# Fitting an antibody to a phage head-tail connector protein

A surface that mixes oily and charged groups poses a double chemical problem: a binder must cover the hydrophobic side chains while giving any buried charge a partner to replace water. The target here, a phage gp6-like head-tail connector protein, presents such a surface across its helices and loops. The binder is an antibody Fv.

Target sequence: MALITAQELLDENHIDSNDDEIATMNRLISDASALIRGSISDSVTDEQIMDNLPDQYNRAVSALATRLYFSRDLSEGYGIGIQIMINQIRARMWEVLNGKT

Starting design: VH: EVQLVQSGAEVKKPGASVKVSCKASGYTSDDQIMHWVRQAPGQGLEWIGGIIPSTGTTKYRQKFQGRVTMTADTSTSTVYMELSSLRSEDTAVYYCARAYDYPDDGPGGLGLAVWGQGTLVTVSS VL: DVQVTQSPSSLSASVGDRVTITCRSSQSLLGFLLSLRFSWYLHKPGKAPQLLIYEASNRASGVPDRFSGSGSGTDFTLTISSLQPEDFATYYCMQKLFGIYTFGQGTKVEIK

Backbone model:
């Protein structure tokens, strides 16, 4: 399973694609994945997470990137669902990276 | 417990290079980033960059891009930071630092819990 | 690059005083993810920095309970509830974001 693409996420959100929207969504997907990885460790890669938790990571990246697209401020929170997803990914990946699979 | 032991003080002329080493003892994981941080006299702490020893992957603060090179020798648990084209403002104490290995039970998190003793680099004519 | 603004740059205090130091990140977008990336350090001349607080509010091993951290959104504080003689030092916050580590400018805590 591959990480969600900008086109797929634009389609899911019913946003007409063009070069600018694809470029924007690519940046937001990259930011979302980097934010989730950074909560786990300094060295974890998208590939490592996708190898272990492909569905969960795709959903979390998609949800966070979508939230960033429609809102520039996460100070009120981005919903309990996103927080739960990130915490579950973090906990599982810590087990994987510590060798406790 | 993990300790970081750095190479000794260096005195360099402007335009030269310096290579500082940082050897980990009690260490079992090479997939955590080793950071380099410096403090010039009268200044605050400044992050320079870091290296993941197992992959050789580096990230540098833009200010140092082009002048800094970090390398690792996993067989000796040693990382190196080389700073080239030295100027007097590069006079500083240079530290290596890292987080604990992936949290066994979560203490220390991603904070820089383990520090080397520091290496004074003096750049003077 | 994300900016981290630390205040005050220095303060004078007496043993027993309550001291509060603040850092603010320019990145307001991150909510609880930012607190996972925020830490506090103590630094004395001639010694290596020492981790005090990680993930905004958790004391590192061996750190006395007079040190506490808190944070909301982009504003993070370090509090020393009753200053001790060994606490006169320079304090730094640090944030990691997008693989870049950024220290605040530092707060020098001096004896009054």
């Amino acid at each position: 399973m591959a990480l969600i693409t900008a086109q797929e996420l634009l389609d899911e959100n019913h946003i007409d694609s063009n070069d600018d929207e694809i470029a924007t969504m690519n940046r937001l997907i990259s930011d979302a994945s980097a934010l989730i990885r950074g909560s786990i460790s300094d060295s974890v890669t998208d590939e490592q997470i996708m190898d272990n938790l492909p569905d969960q990571y795709n959903r979390a990246v998609s949800a966070l990137a979508t939230r960033l697209y429609f809102s520039r401020d996460l100070s009120e929170g981005y919903g309990i669902g996103i927080q739960i997803m990130i915490n579950q990914i973090r906990a599982r990946m810590w087990e994987v990276l510590n060798g406790k699979t | 417990e993990v300790q970081l032991v750095q190479s000794g003080a260096e005195v360099k002329k402007p335009g030269a290079s310096v290579k500082v080493s940082c050897k980990a003892s009690g260490y079992t994981s090479d997939d955590q980033i080793m950071h380099w941080v410096r403090q010039a006299p009268g200044q605050g702490l400044e992050w320079i960059g870091g290296i993941i020893p197992s992959t050789g992957t580096t990230k540098y603060r833009q200010k140092f891009q082009g002048r800094v090179t970090m390398t690792a020798d996993t067989s000796t648990s040693t990382v190196y930071m080389e700073l080239s084209s030295l100027r007097s403002e590069d006079t500083a104490v240079y530290y290596c630092a890292r987080a604990y290995d992936y949290p066994d039970d979560g203490p220390g998190g991603l904070g820089l819990a383990v520090w080397g003793q520091g290496t004074l680099v003096t750049v003077s004519s | 690059d994300v900016q981290v603004t630390q205040s005050p740059s220095s303060l004078s205090a007496s043993v027993g005083d309550r001291v509060t130091i603040t850092c603010r990140s320019s990145q307001s977008l991150l909510g609880f993810l930012l607190s996972l990336r925020f830490s506090w350090y103590l630094h004395k001349p001639g010694k290596a920095p020492q981790l005090l607080i990680y993930e905004a509010s958790n004391r590192a091993s061996g750190v006395p309970d007079r040190f506490s951290g808190s944070g909301s959104g982009t504003d993070f504080t370090l509090t020393i509830s009753s200053l001790q003689p060994e606490d006169f030092a320079t304090y730094y916050c640090m944030q990691k974001l997008f693989g870049i580590y950024t220290f605040g400018q530092g707060t020098k805590v001096e004896i009054k």

All structures and effects on binding described here come from computational prediction, not laboratory measurement. Residues are numbered sequentially along each chain, without an antibody numbering scheme. Each variant is made from the best design so far, called the parent.

## Variant 1: heavy-chain I52S, light-chain L29V and L30V

Problem: If these mutations were made, would binding suffer?

Solution: Yes, predicted binding suffers. In the parent, heavy-chain Ile52 rests against target Ser43. Light-chain Leu29 meets target Arg72 and forms a backbone hydrogen bond with target Leu74, while light-chain Leu30 covers target Leu35. Shorter side chains may weaken this packing, but the variant has no reliable pose to inspect.

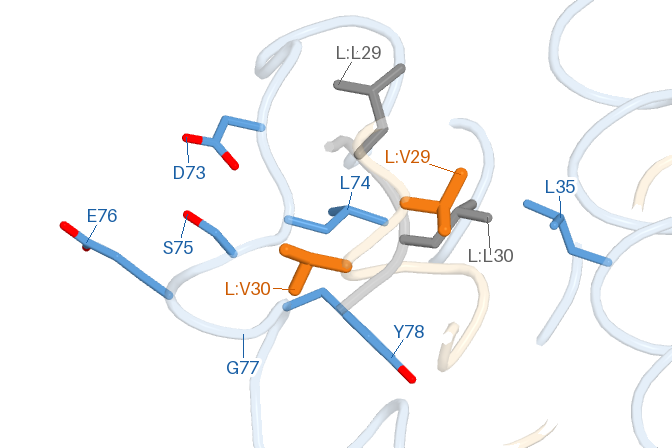
Light-chain L29V and L30V are overlaid on the parent's pose near target Leu35 and Leu74, with old side chains gray, new ones orange and target residues blue. Only one of the repeated predictions is pictured each time, with dashes for its possible hydrogen bonds; the text follows the consensus of the predictions, so the two can differ.

## Variant 2: light-chain F98L

Problem: Does F98L hurt binding?

Solution: No, predicted binding is essentially unchanged, and the parent stays. Light-chain Phe98, in CDR-L3, lies across target Asp31, Ala34 and Leu35, whereas leucine reaches only Leu35. That hydrophobic contact may be enough in this setting.

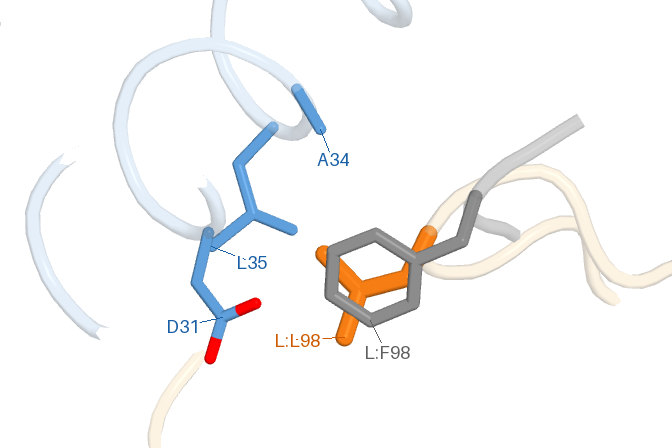
Light-chain F98L is shown with target Asp31, Ala34 and Leu35.

## Variant 3: heavy-chain I33M

Problem: Does I33M tend to improve or spoil binding?

Solution: It improves predicted binding, and Met33 is carried forward. Both side chains at this CDR-H1 position lean on target Asp42. Elsewhere, heavy-chain His35 gains a hydrogen bond to that aspartate, and heavy-chain Leu110 leaves target Ser41. Unbranched, flexible methionine may let the target loop settle more comfortably.

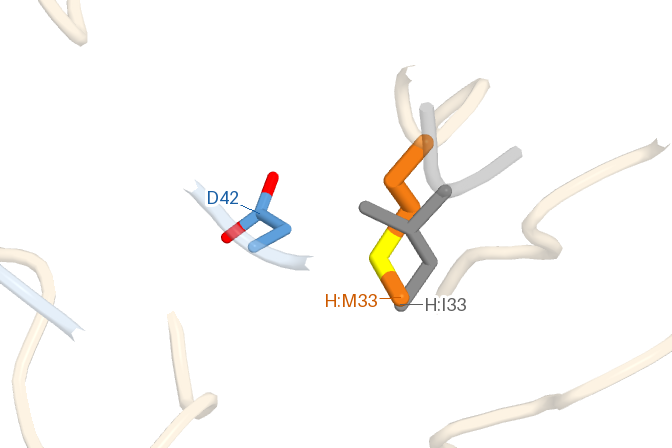
Heavy-chain I33M is shown beside target Asp42.

## Variant 4: light-chain R37W and Y101R

Problem: Would you keep this variant or drop it?

Solution: Keep it; modelled binding improves, making it the new parent. Light-chain Arg101 forms a salt bridge with target Asp42, replacing tyrosine's hydrogen bond and packing. Light-chain Trp37 still covers target Leu35 but lacks arginine's hydrogen bond to its backbone.

Nearby contacts shift too: light-chain Phe32 gains target Arg67, for example, and heavy-chain His35 loses its bond to target Asp42. Charge pairing and a broad ring against leucine are both plausible benefits, though neither is tested alone.

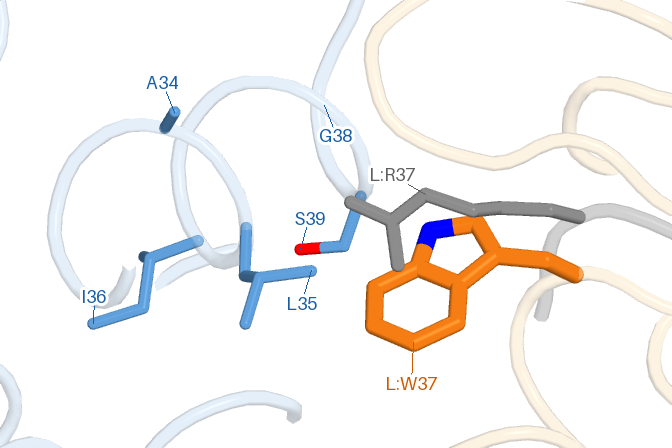
Light-chain R37W is shown with target Leu35, Gly38 and Ser39.

## Variant 5: heavy-chain I52L, light-chain L29P and F32P

Problem: How should this variant rank against the parent?

Solution: Far below it in predicted binding. Light-chain Phe32 nestles among target Leu64, Arg67, Gly79 and Ile82, with a backbone hydrogen bond to Gln83; proline trades these for target Leu74. Light-chain Pro29 only grazes target Arg72, and heavy-chain Leu52 keeps target Ser43 but loses Asp42. The prolines may distort CDR-L1, although the heavy-chain mutation could also contribute.

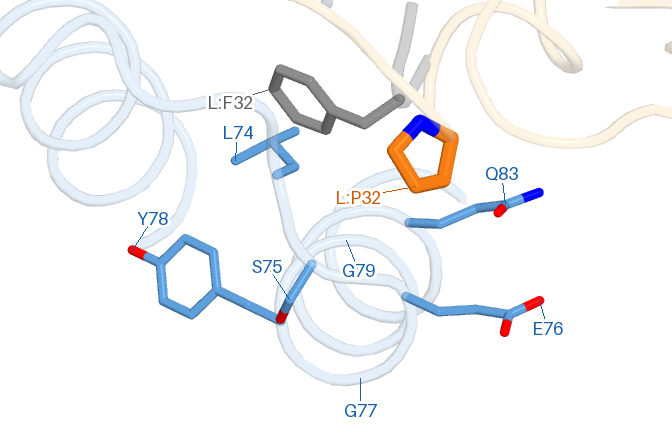
Light-chain F32P is shown with target Leu74, Gly79 and Gln83.

## Variant 6: heavy-chain P103A

Problem: If P103A were made, would binding suffer?

Solution: No, it is expected to hold steady, so the parent stays. Heavy-chain Pro103, in CDR-H3, sits against target Trp94. Alanine instead makes a backbone hydrogen bond to target Asn98, while light-chain Trp37 picks up target Ser39. The gains may offset the loss.

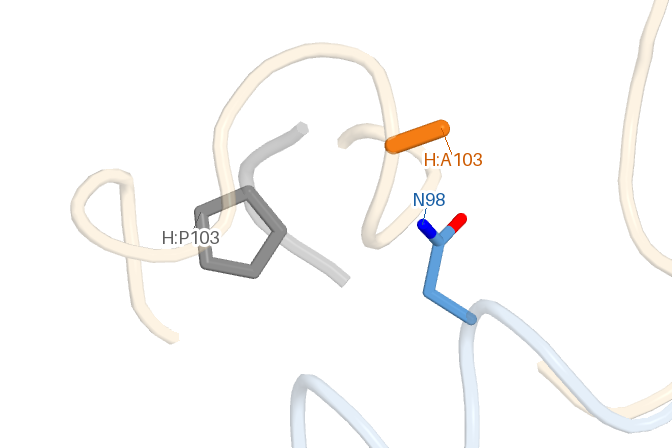
Heavy-chain P103A is shown near target Asn98, with the parent laid onto the variant's pose.

## Variant 7: heavy-chain P103A and L110N

Problem: Does this pair hurt binding?

Solution: No, computed binding is about the same, and neither mutation is retained. Heavy-chain Leu110 lies along target Ser39, Ile40 and Ser41; asparagine substitutes a hydrogen bond to the Ser39 backbone, perhaps a fair exchange on this partly polar stretch. Heavy-chain Ala103 gives up target Trp94 and merely brushes Asn98.

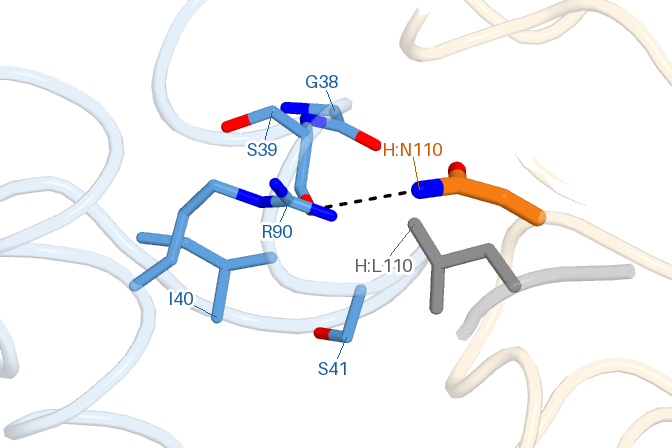
Heavy-chain L110N is shown with target Ser39, Ile40 and Ser41.

## Variant 8: heavy-chain H35T and D104W, light-chain K96L

Problem: Do these mutations tend to improve or spoil binding?

Solution: They spoil predicted binding badly. In the parent, light-chain Lys96 pairs with target Asp42 and hydrogen-bonds to the target's Gly38 backbone. Heavy-chain Asp104 pairs with target Lys100, while heavy-chain His35 hardly reaches the target. No dependable pose emerges for the variant, but replacing salt-bridge partners with hydrophobic residues is a likely cost.

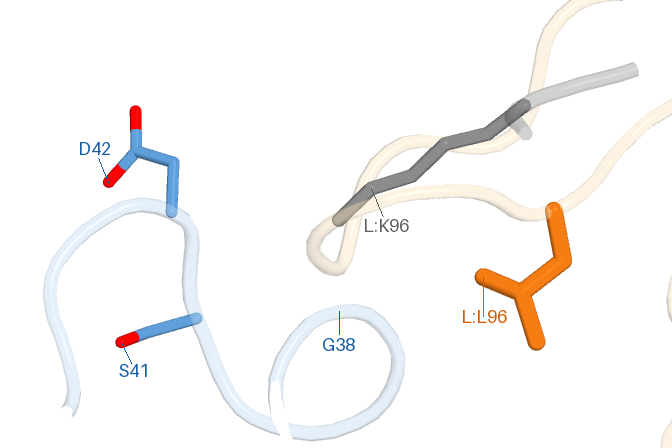
The site of light-chain K96L is shown with target Gly38, Ser41 and Asp42.

## Variant 9: heavy-chain Y102F

Problem: Would you keep Y102F or drop it?

Solution: Either way, predicted binding hardly shifts; the parent keeps tyrosine. Heavy-chain Tyr102 touches target Ser41, Trp94, Leu97 and Asn98, while phenylalanine retains only Trp94. The hydroxyl therefore seems dispensable here, perhaps because the aromatic contact survives.

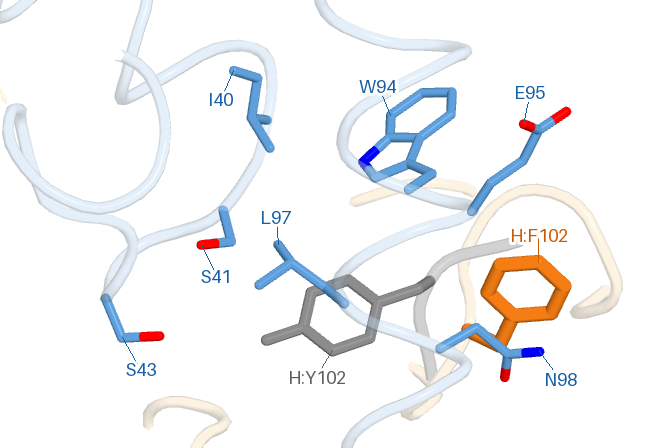
Heavy-chain Y102F is shown with target Ser41, Trp94, Leu97 and Asn98.

## Variant 10: light-chain L36G, F98A and R101Q

Problem: Where should this variant rank relative to the parent?

Solution: Far below it, by prediction. Light-chain Gln101 lacks the charge that pairs with target Asp42, and light-chain Ala98 lacks the ring that covers target Asp31, Ala34 and Leu35. Light-chain Leu36 only skims the target, but glycine could loosen its loop. Without a trustworthy pose, these explanations remain tentative.

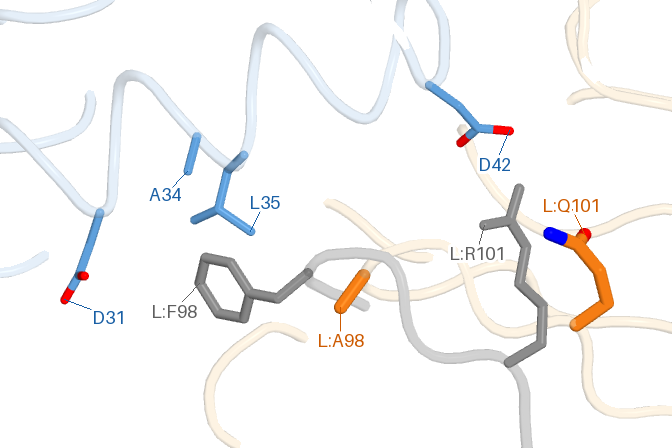
The sites of light-chain F98A and R101Q are shown with target Asp31, Ala34, Leu35 and Asp42.

## Variant 11: heavy-chain Y102R and L110I, light-chain G99S

Problem: Would binding suffer if these mutations were made?

Solution: Yes, modelled binding weakens. Heavy-chain Arg102 loses tyrosine's broad contact around target Trp94, leaving a faint touch on Asn98. Heavy-chain Ile110 holds target Ser39 but not Ile40 or Ser41. Light-chain position 99 stays at the fringe of target Asp42. Reduced CDR-H3 packing is a reasonable explanation.

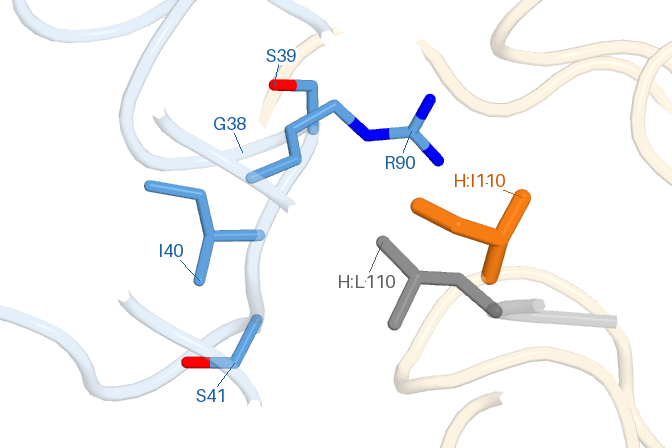
Heavy-chain L110I is shown with target Ser39, Ile40 and Ser41.

## Variant 12: heavy-chain P103A and D105I, light-chain L29F

Problem: Does this combination hurt binding?

Solution: No, it is predicted to help, and all three mutations enter the parent. Heavy-chain Asp105 has no stable target contact, but isoleucine settles against target Trp94, which heavy-chain position 103 vacates. Light-chain Phe29 meets target Leu68, whereas leucine meets Arg72.

Both new contacts match hydrophobic surfaces. Since P103A alone is neutral, the gain probably involves D105I, L29F or both.

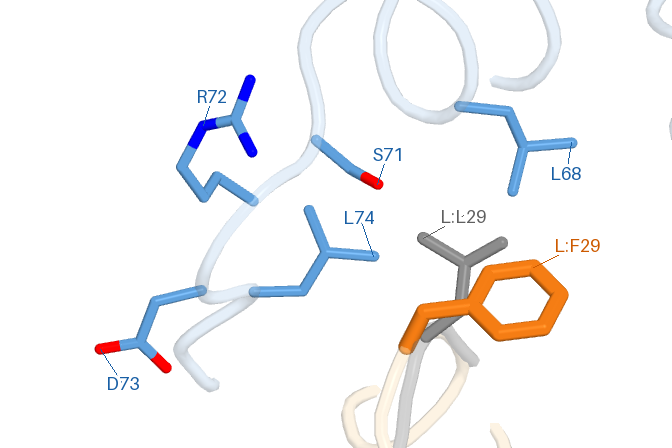
Light-chain L29F is shown with target Leu68, Arg72 and Leu74.

## Variant 13: heavy-chain L112T, light-chain R101Y

Problem: Is this pair likely to improve or spoil binding?

Solution: It is predicted to spoil it. Light-chain Tyr101 touches and hydrogen-bonds to target Asp42 but cannot reproduce arginine's salt bridge. Heavy-chain position 112 makes no steady contact either way, yet CDR-H3 contacts shift: its Pro107 replaces Ile105 against target Trp94, and its Leu110 leaves target Ser39. Lost charge and loop rearrangement could both matter.

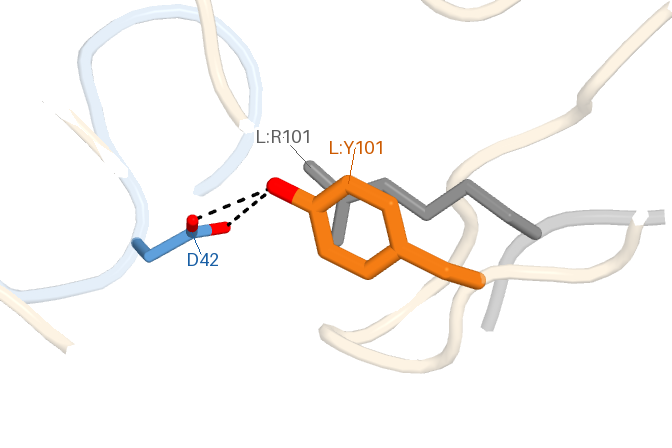
Light-chain R101Y is shown beside target Asp42.

## Variant 14: heavy-chain M33Y, light-chain F32S and E55D

Problem: Should this variant be kept or dropped?

Solution: Drop it; computed binding suffers. Light-chain Ser32 cannot fill phenylalanine's place among target Leu64, Arg67, Gly79 and Ile82, and neighbouring light-chain Leu33 loses target Leu64. Light-chain Asp55 preserves the salt bridge to target Arg90, and heavy-chain Tyr33 still meets target Asp42. That leaves the missing ring as the leading suspect, though it is not isolated.

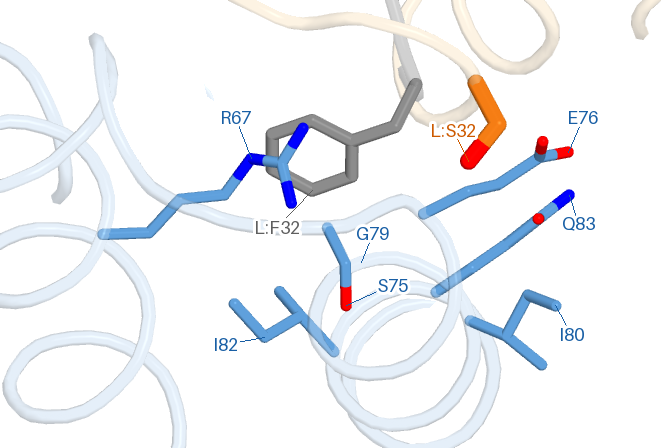
Light-chain F32S is shown with target Arg67, Gly79, Ile82 and Gln83.

## Variant 15: heavy-chain Y102L, light-chain L33E

Problem: How does this variant rank against the parent?

Solution: Below it in predicted binding. Light-chain Leu33 lies against target Leu64 and Ile86; glutamate moves to target Tyr78, and light-chain Phe32 loses much of its packing. A carboxylate probably suits this oily patch poorly. Heavy-chain Leu102 keeps target Trp94 and Leu97 but loses the hydrogen bond to Ser41, which may add to the cost.

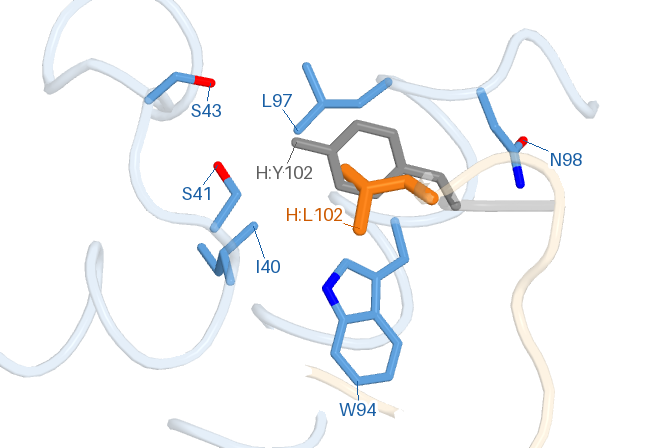
Heavy-chain Y102L is shown with target Ser41, Trp94, Leu97 and Asn98.

## Variant 16: heavy-chain M33K, H35K and A103L

Problem: If these mutations were introduced, would binding suffer?

Solution: Yes, predicted binding falls sharply. Heavy-chain Lys35 gains a salt bridge to target Asp42, heavy-chain Lys33 stays against that residue, and heavy-chain Leu103 engages target Asn98 more closely. However, heavy-chain Ile52 leaves target Asp42, heavy-chain Tyr102 loses its bond to target Ser41, and heavy-chain Ile105 leaves target Trp94. The lysines may crowd too much positive charge around an aspartate already paired with the light chain.

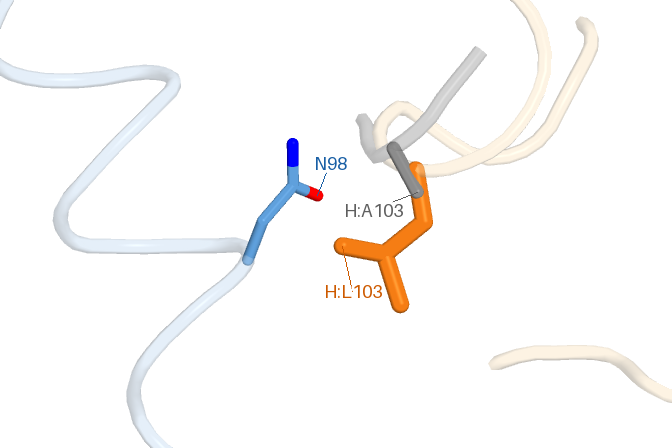
Heavy-chain A103L is shown beside target Asn98.

## Variant 17: heavy-chain I52L, light-chain F98I

Problem: Do these mutations hurt binding?

Solution: Yes, they hurt modelled binding severely. Heavy-chain Leu52 keeps target Ser43 but loses Asp42, and light-chain Ile98 keeps target Leu35 but loses Asp31 and Ala34. Light-chain Phe32 also drops its backbone hydrogen bond to target Gln83.

These contacts do not fully explain so large a fall, since F98L is neutral in an earlier parent. I52L also appears in variant 5, making it suspect, but it is not tested alone.

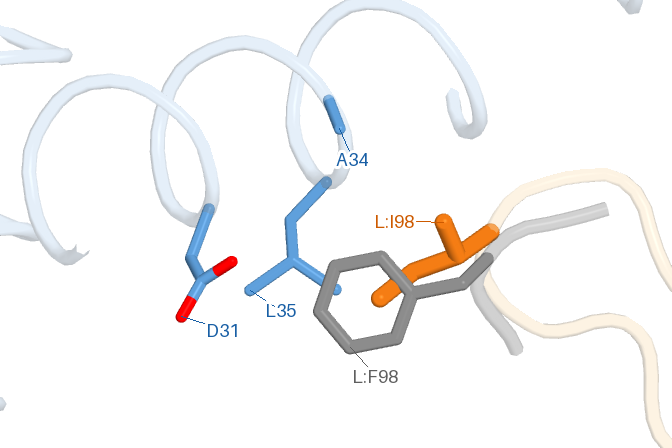
Light-chain F98I is shown with target Asp31, Ala34 and Leu35.

## Variant 18: heavy-chain H35N and I105W, light-chain R101Y

Problem: Does this set tend to improve or spoil binding?

Solution: It spoils predicted binding. Light-chain Tyr101 scarcely reaches target Asp42, arginine's salt-bridge partner, and light-chain Lys96 releases target Gly38. Despite its size, heavy-chain Trp105 meets target Trp94 less closely than isoleucine does. Heavy-chain Asn35 loses only a marginal contact. Weaker charge pairing and poorer packing may share the blame.

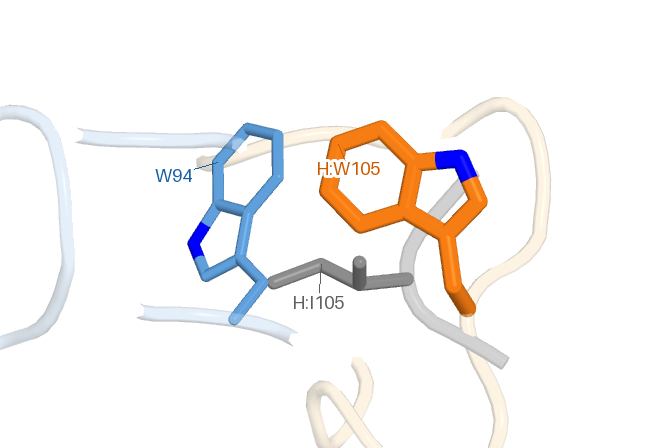
Heavy-chain I105W is shown beside target Trp94.

## The resulting design and what the target wants

Variant 12 is the overall best, with predicted binding far better than the starting design's and an interface modelled with moderate confidence. It carries heavy-chain I33M, P103A and D105I, and light-chain L29F, R37W and Y101R.

Final design: VH: EVQLVQSGAEVKKPGASVKVSCKASGYTSDDQMMHWVRQAPGQGLEWIGGIIPSTGTTKYRQKFQGRVTMTADTSTSTVYMELSSLRSEDTAVYYCARAYDYADIGPGGLGLAVWGQGTLVTVSS VL: DVQVTQSPSSLSASVGDRVTITCRSSQSFLGFLLSLWFSWYLHKPGKAPQLLIYEASNRASGVPDRFSGSGSGTDFTLTISSLQPEDFATYYCMQKLFGIRTFGQGTKVEIK

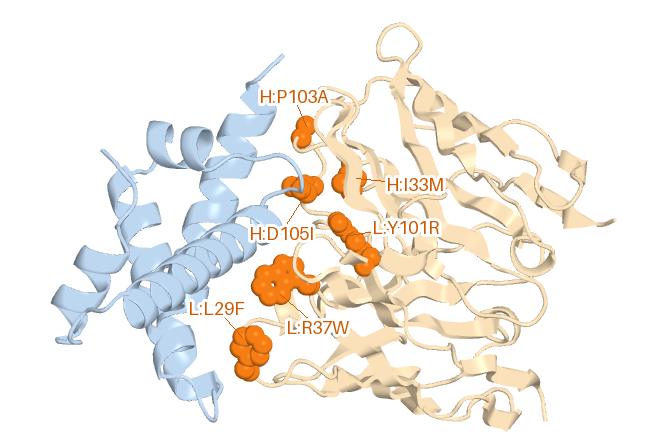
The whole final complex shows the target in pale blue, the binder in pale orange and side chains that differ from the start as orange spheres.

Around target Asp42, the predictions favor positive charge from light-chain Lys96 and Arg101, flanked by uncharged packing from heavy-chain Met33 and Ile52. Of the retained mutations, only I33M shows a predicted benefit in isolation.

Along the target's helices, they favor hydrophobic coverage. Light-chain Phe29, Phe32 and Leu33 face target Leu64, Leu68, Ile82 and Ile86, while light-chain Leu30, Trp37 and Phe98 surround target Leu35. Target Trp94 appears well served by heavy-chain Ile105 and an aromatic residue at heavy-chain position 102. Leucine at light-chain position 98 and asparagine at heavy-chain position 110 seem tolerated.

Although the evidence comes from combined mutations, the predictions argue against removing the light-chain charges at target Asp42, crowding it with extra lysines, or replacing heavy-chain Ile52. They also disfavor small residues, prolines or an acid at the hydrophobic contacts of CDR-L1.